The target is the iron-sulfur cluster assembly protein CyaY from Burkholderiales.

Target sequence: MTDLEFLNLAELLLRHVEASCDRFNDETDADIDAQRAGGMVTLSFANGSQIVLNQQKPLHEMWLAAKSGGYHFKWQEGAWTDTKGQGEMLQILSREASAQSGLSLAF

Starting nanobody, numbered sequentially along the chain: EVQLAESGGGLVEPGGSLRLSCAASGRTDNIFIMGWGRQAPGKQRELVATINLVGKTKYVDSVKGRFTISRDNAKNTVYLQMNSLKPEDTAVYYCNAKTMDEDKGVLDSWGQGTQVTVSS

A model of the two together, with the target as the first chain:
């Protein structure tokens, strides 16, 4: 995987996350504030907690920090897969955002 | 591990002004939000102002228009300019940093606090 390939895949993921939060705010009472800073997206929840997604270009990884812990993902076979085998990134993000919002959210 | 050092607290008359400073040291490359909280006697600590990596600020309603958070990126320092101070602003003010930890997730770090007293 080249740096450019990584950056393009990461950008698509971050845009999808931002668009998903807009959809949640339109369709539910989630009230998630999604803020972008370059290769980082910060999700802020009504209870004052956050989830942070950040690019790690030297490793070609996407990192996710939630209230519960940190997660690292690599692009494998068309998906962002946890480096410790804990699952797919959007599934983990959906689980953690649901926990921190108190709603059922699917990214 | 981030370390936070506050300064600038003191005694001031109602309507007066103070400027608080907070210097971050140690590991600072994983900070994504900095801010100020305050704790009045008998109350819970509340965040009153935050600033993110691109300079976007947030304030609680009770301080909007009177308090301004700002930062100096070169020095890893945030400031809280407090104008038109009221007795209800009396509290210990704490610097806050939110960090992205690779294993533990999102962590809050707090300084030791600086006393602000607004006395008529």
């Amino acid at each position: 995987m080249t740096d450019l390939e990584f950056l393009n895949l990461a950008e698509l993921l971050l845009r999808h996350v931002e668009a998903s939060c807009d959809r949640f705010n339109d369709e539910t009472d989630a009230d998630i504030d999604a803020q972008r800073a370059g290769g980082m997206v910060t999700l802020s929840f009504a209870n004052g907690s956050q989830i942070v997604l950040n690019q790690q270009k030297p490793l070609h990884e996407m990192w996710l920090a939630a209230k519960s812990g940190g997660y690292h993902f690599k692009w494998q076979e068309g998906a962002w897969t946890d480096t410790k085998g804990q699952g797919e990134m959007l599934q983990i993000l959906s689980r953690e955002a649901s926990a921190q919002s108190g709603l059922s959210l699917a990214f | 591990e981030v370390q936070l050092a506050e300064s600038g607290g003191g005694l001031v008359e109602p309507g007066g002004s103070l400027r608080l400073s907070c210097a971050a040291s140690g590991r600072t490359d994983n900070i994504f939000i900095m801010g100020w909280g305050r704790q009045a006697p008998g109350k819970q600590r509340e965040l009153v102002a935050t600033i993110n990596l691109v300079g976007k600020t947030k304030y609680v309603d009770s301080v909007k228009g009177r308090f301004t958070i700002s930062r100096d990126n070169a020095k890893n320092t945030v400031y809280l300019q407090m104008n038109s101070l009221k007795p209800e602003d009396t509290a210990v003010y704490y610097c806050n940093a939110k960090t992205m930890d690779e294993d533990k997730g999102v962590l809050d770090s707090w300084g030791q606090g600086t006393q602000v007293t607004v006395s008529s």

Every structure here, and every gain, loss or tie, is a computational estimate rather than a measurement.

## Candidate 1

Q: What does F32→N do in the binder's CDR1?

A: It is strongly disfavored by the calculation. F32 rests against target M40, T42, Q50 and V52, and with asparagine no reliable binding geometry emerges. A small polar amide probably cannot replace the ring's broad nonpolar surface.

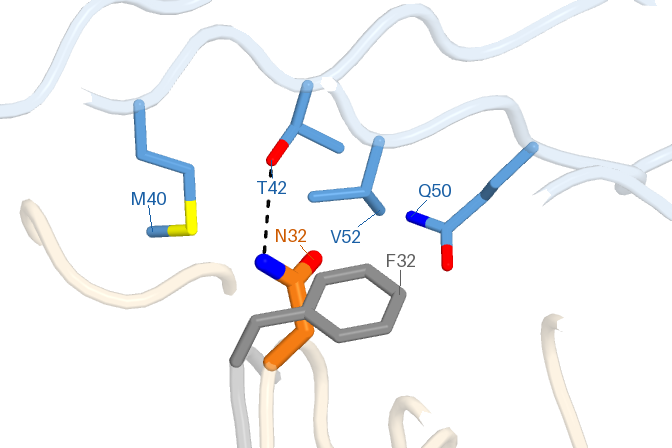
F32→N beside target M40, T42, Q50 and V52, with the old side chain gray, the new one orange and target residues blue. Here and below, any dashes link polar atoms that lie close in one sampled model; the discussion ignores those that don't recur across predictions.

## Candidate 2

Q: How does D101→E fare in CDR3?

A: The substitution is predicted to be very harmful. D101 only grazes target A65 and G70, yet lengthening it by one carbon leaves the binder's placement uncertain. The contacts don't explain this, though aspartate may help shape the loop.

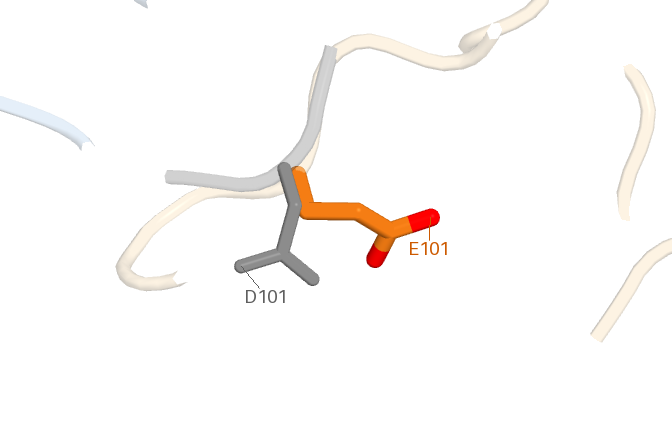
D101→E, with no target residue near enough to draw.

## Candidate 3

Q: What about D103→M + G105→N, also in CDR3?

A: The calculation strongly disfavors the pair. D103 makes a backbone hydrogen bond with target G70 and a salt bridge with target K84, while binder G105 skims target A65, A66, G69 and G70. The variant has no dependable docking. Lost charge or crowding at the glycine could be responsible.

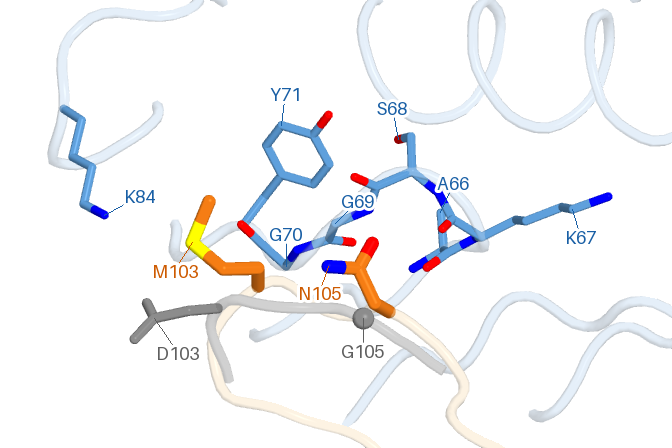
D103→M + G105→N laid onto the earlier design's pose, near target A66 to Y71 and K84.

## Candidate 4

Q: What happens with N52→H + K104→M, in CDR2 and CDR3?

A: This pair is favored by the calculation and becomes the current lead. Binder N52 only brushes target Q35, whereas H52 lies against target Q35 and T42 and hydrogen-bonds to the latter. Position 104 stays peripheral, so histidine is the likelier contributor, though it is not tested alone.

Elsewhere, binder I33 gains contact with target Q50, and binder V54 with target Q35. Binder K56 trades its hydrogen bond to Q35 for a salt bridge with target D33, and binder F32 leaves target M40.

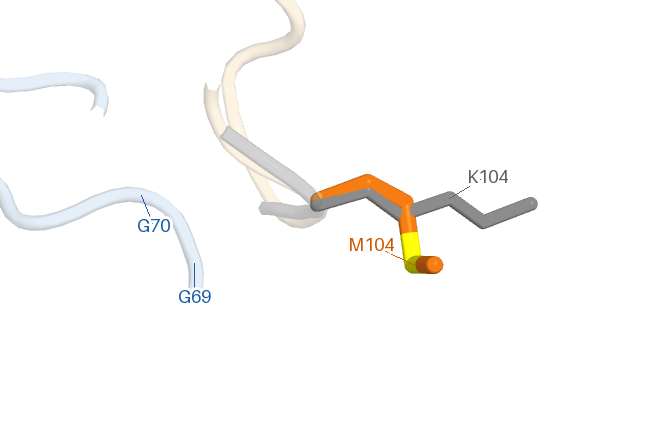
K104→M near target G69 and G70.

## Candidate 5

Q: How does F32→Y compare with the current lead?

A: It is predicted to be harmful. Tyrosine keeps the ring's contacts with target T42, Q50 and V52 and adds a hydrogen bond to Q50, while binder V106 reaches target K67. These gains don't explain the result, but partly burying a hydroxyl may cost more than the bond repays.

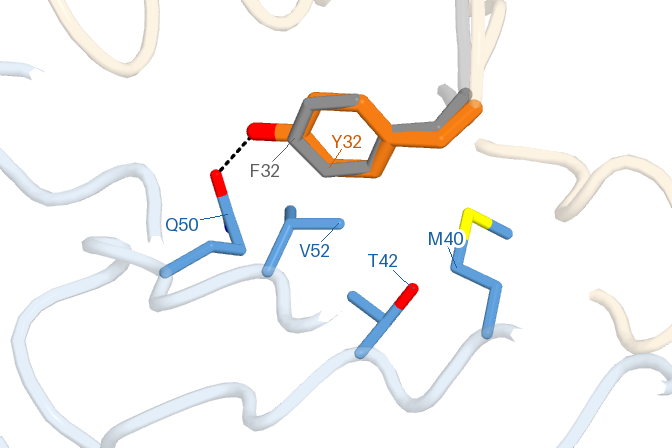
F32→Y among target M40, T42, Q50 and V52.

## Candidate 6

Q: What comes of replacing two lysines, K56→L + K98→M?

A: The calculation disfavors it. L56 still touches target Q35 but cannot form the salt bridge with target D33, a plausible cost. M98 meets target Q50 as lysine does. Binder I33 also loses Q50, and binder H52 and V54 lose their packing with Q35.

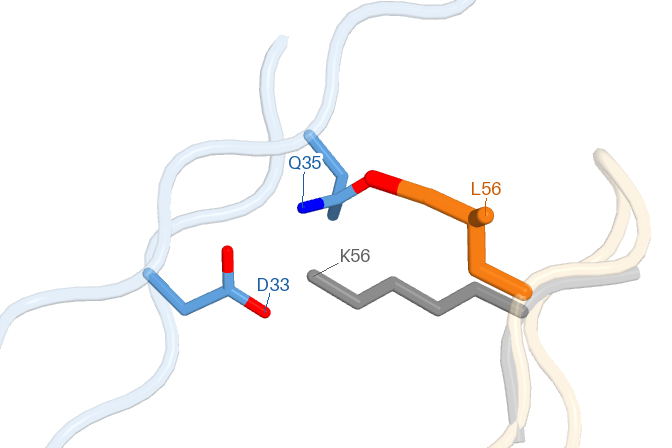
K56→L beside target D33 and Q35.

## Candidate 7

Q: Where does L53→F + G105→R land?

A: It is predicted to be very harmful. In the current lead, L53 sits against target M40 and G105 lightly meets the target around A66 and G69. With both enlarged, no convincing complex forms, and either could be crowding the interface.

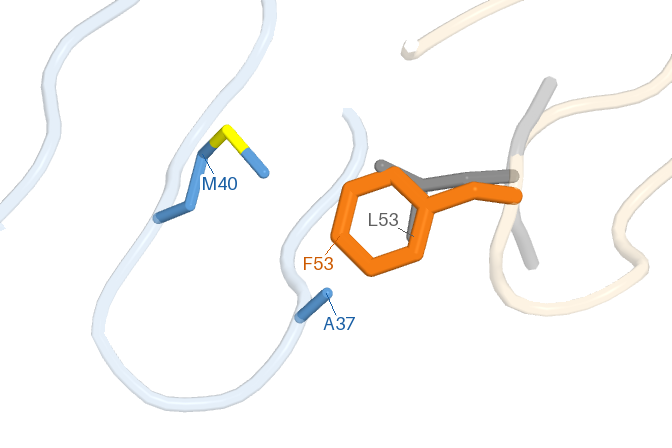
L53→F near target A37 and M40.

## Candidate 8

Q: What is the effect of I33→L + E102→P?

A: The pair is predicted to be harmless but offers no clear gain, so it is not kept. L33 draws back from target Q50. P102 retains target W63 but exchanges glutamate's contacts with target H72 for a backbone hydrogen bond with target Y71. Binder D103 regains its salt bridge with target K84, so gains and losses may cancel.

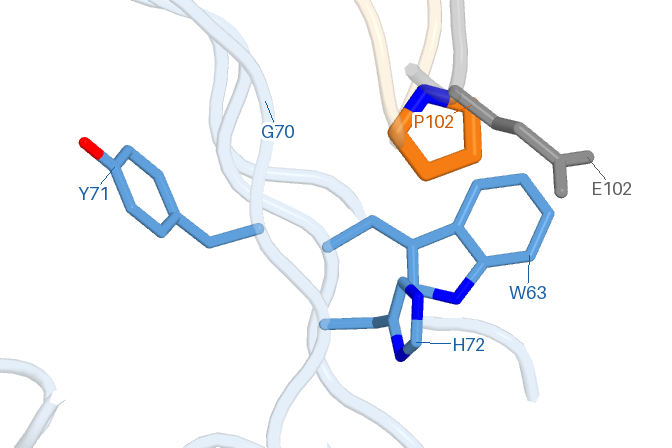
E102→P beside target W63, G70, Y71 and H72.

## Candidate 9

Q: What does M100→A do in CDR3?

A: It is predicted to be helpful and joins the current lead. Methionine spans target V52, N54, W63 and A65, while alanine reaches only V52. Binder K58 also loses packing with target D33. Reduced contact doesn't explain a gain, though the long, flexible methionine may fit only with some strain.

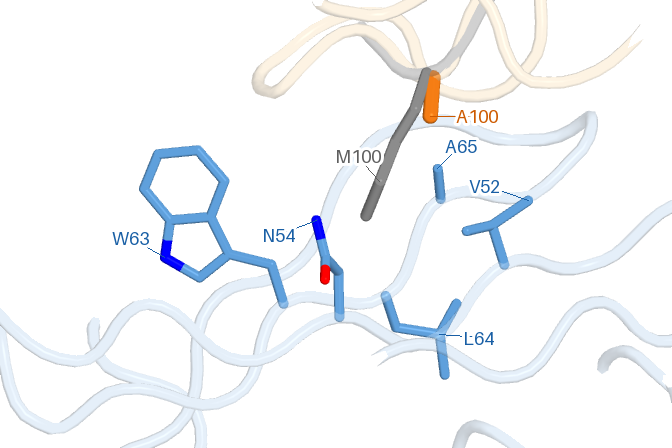
M100→A near target V52, N54, W63, L64 and A65.

## Candidate 10

Q: How does V106→L, one carbon larger, perform?

A: The calculation strongly disfavors it. Leucine keeps valine's contacts with target A65 and A66, including the backbone hydrogen bond to A66, and adds target Q50. Binder V54 loses target Q35. Such modest changes hardly explain so large a drop, but valine's branching near the backbone may better support a strand-like shape.

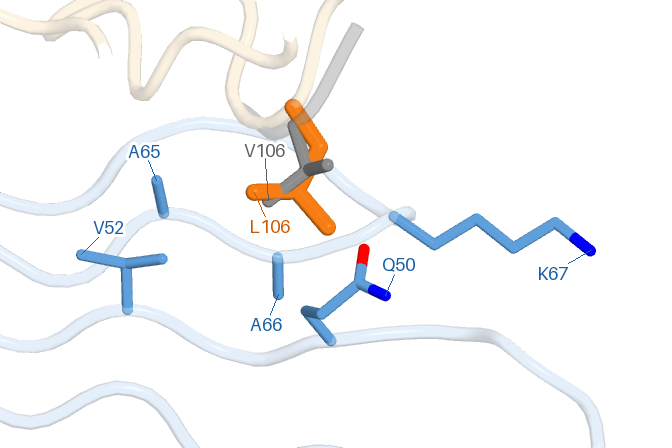
V106→L among target Q50, V52, A65, A66 and K67.

## Candidate 11

Q: What about F32→Y + E102→A?

A: This combination is strongly disfavored. Y32 again adds a hydrogen bond to target Q50. A102 keeps contact with target W63 and the backbone hydrogen bond to target H72, and also leans on H72. The contacts offer no clear cause, although tyrosine's earlier result makes it a suspect.

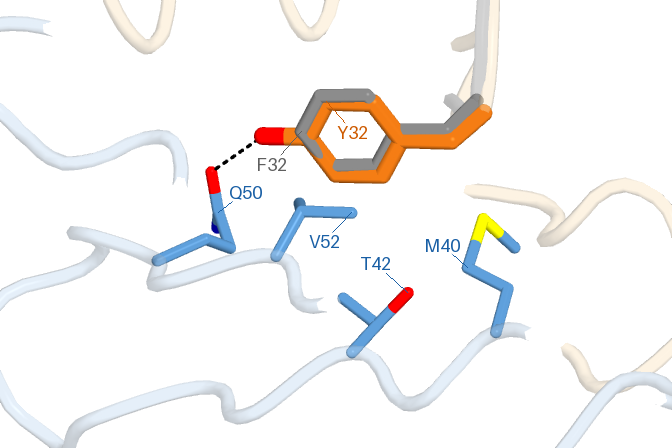
F32→Y with target M40, T42, Q50 and V52.

## Candidate 12

Q: What follows from changing two valines, V54→A + V106→D?

A: The pair is predicted to be very harmful. Binder V54 covers target Q35 and A37, binder V106 covers target A65 and A66, and the variant cannot be placed reliably. Alanine offers less nonpolar surface and aspartate would put a charge against the target's alanines, so both may contribute.

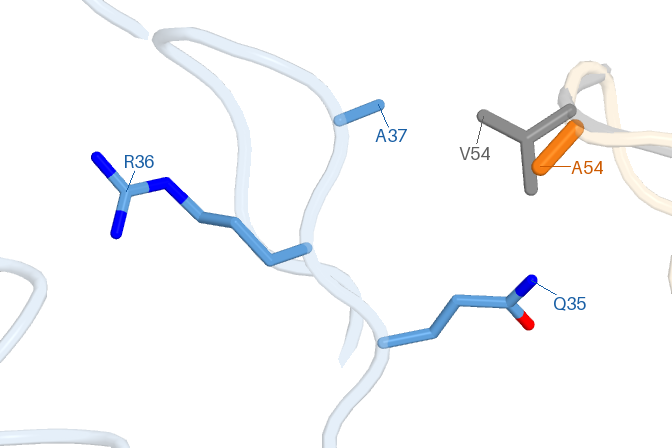
V54→A laid onto the earlier design's pose, near target Q35, R36 and A37.

## Candidate 13

Q: How does CDR3 respond to D103→V + G105→R?

A: The calculation disfavors this by a wide margin. In the current lead, D103 pairs its backbone with target G70 and binder G105 lies close by. The variant's binding mode is unresolved. Arginine may not fit where glycine does, though valine's role cannot be separated out.

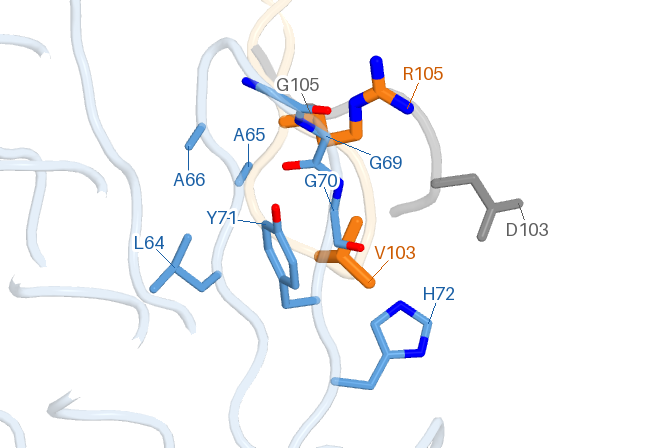
D103→V + G105→R laid onto the earlier design's pose, near target L64 to A66 and S68 to H72.

## Candidate 14

Q: What does K56→T + G105→W bring?

A: It is predicted to be very harmful, and no trustworthy complex results. Threonine removes the charge that pairs with target D33, while tryptophan adds bulk near target G69 and G70. Every candidate replacing G105 has fared this way, which suggests glycine matters, but each carries a second substitution.

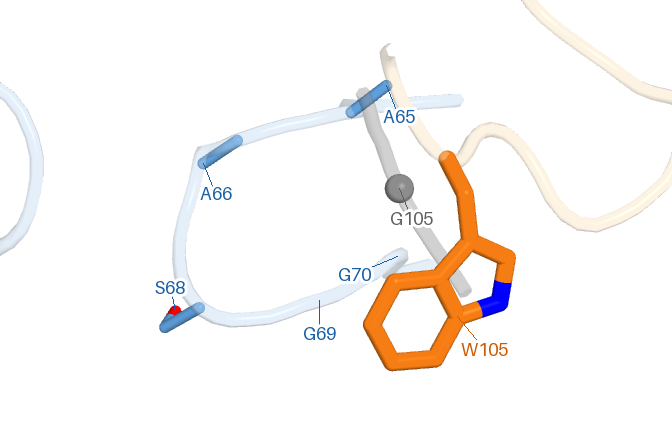
G105→W near target A65, A66, S68, G69 and G70.

## Candidate 15

Q: What happens with G55→D + E102→Y, in CDR2 and CDR3?

A: The calculation favors the pair, and both enter the current lead. Position 55 has no lasting target contact before or after. Y102 keeps target W63 and the backbone hydrogen bond to target H72, spreads over target V52, N54, L64 and A65, and pairs its backbone with target Y71.

The ring covers the patch that binder M100 occupies in the starting design, so M100→A may have made room. Tyrosine is the likelier source of the gain, but no candidate isolates it.

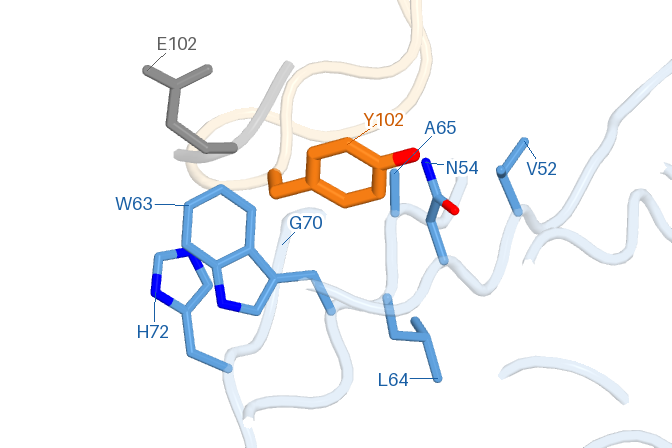
E102→Y among target V52, N54, W63, L64, A65, G70 and H72.

## Candidate 16

Q: How does V54→R fare in CDR2?

A: It is predicted to be harmful. Arginine keeps target A37 but loses target Q35. Binder F32 picks up target M40 and binder L53 picks up A37, apparently without compensating. Compact valine probably suits this spot better than a long, charged chain.

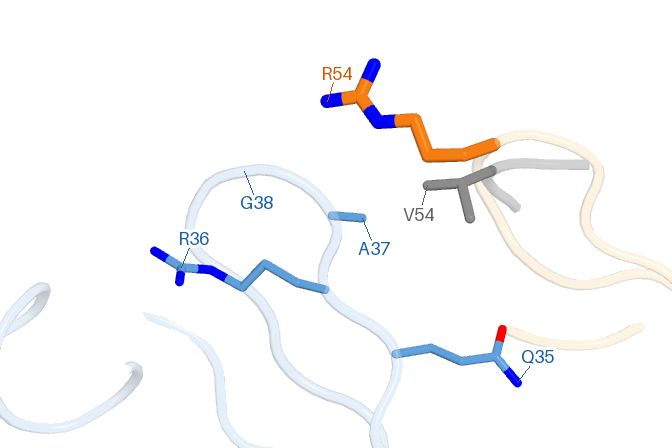
V54→R beside target Q35, R36, A37 and G38.

## What CyaY wants from a binder

The best design is candidate 15, which carries N52→H + G55→D + M100→A + E102→Y + K104→M. The calculation strongly favors it over the start and models its interface with confidence.

Final sequence: EVQLAESGGGLVEPGGSLRLSCAASGRTDNIFIMGWGRQAPGKQRELVATIHLVDKTKYVDSVKGRFTISRDNAKNTVYLQMNSLKPEDTAVYYCNAKTADYDMGVLDSWGQGTQVTVSS

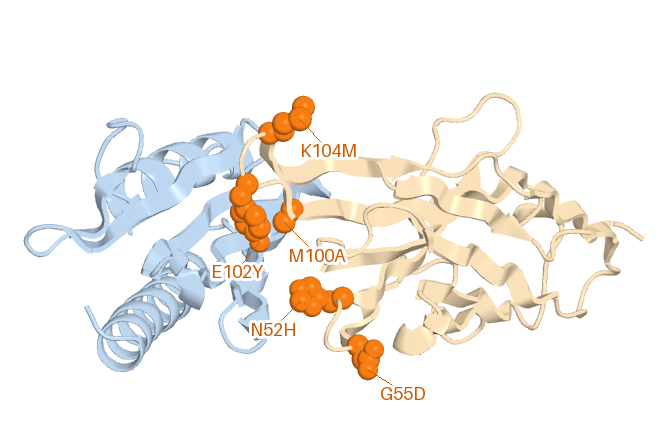
The final complex, with the target pale blue, the binder pale orange and side chains that differ from the start as orange spheres.

The predictions favor a binder that covers CyaY's exposed strands with aromatic rings. Binder F32 sits over target T42, Q50 and V52, and binder Y102 over the patch around target W63, with a small alanine at binder position 100. CDR3 also forms backbone hydrogen bonds from positions 102, 103 and 106 to target Y71, G70 and A66, with valine preferred at 106.

In CDR2, the favored arrangement has H52 hydrogen-bonding to target T42, nonpolar L53 and V54 against target M40 and A37, and positive K56 and K58 beside target D33.

The predictions argue against asparagine or tyrosine at binder position 32, arginine at 54, glutamate at 101 and leucine at 106. Paired substitutions suggest, less firmly, keeping K56, D103 and G105. Added contact alone is a poor guide here: F32→Y and V106→L each gain some and are disfavored, while M100→A gives some up and is favored.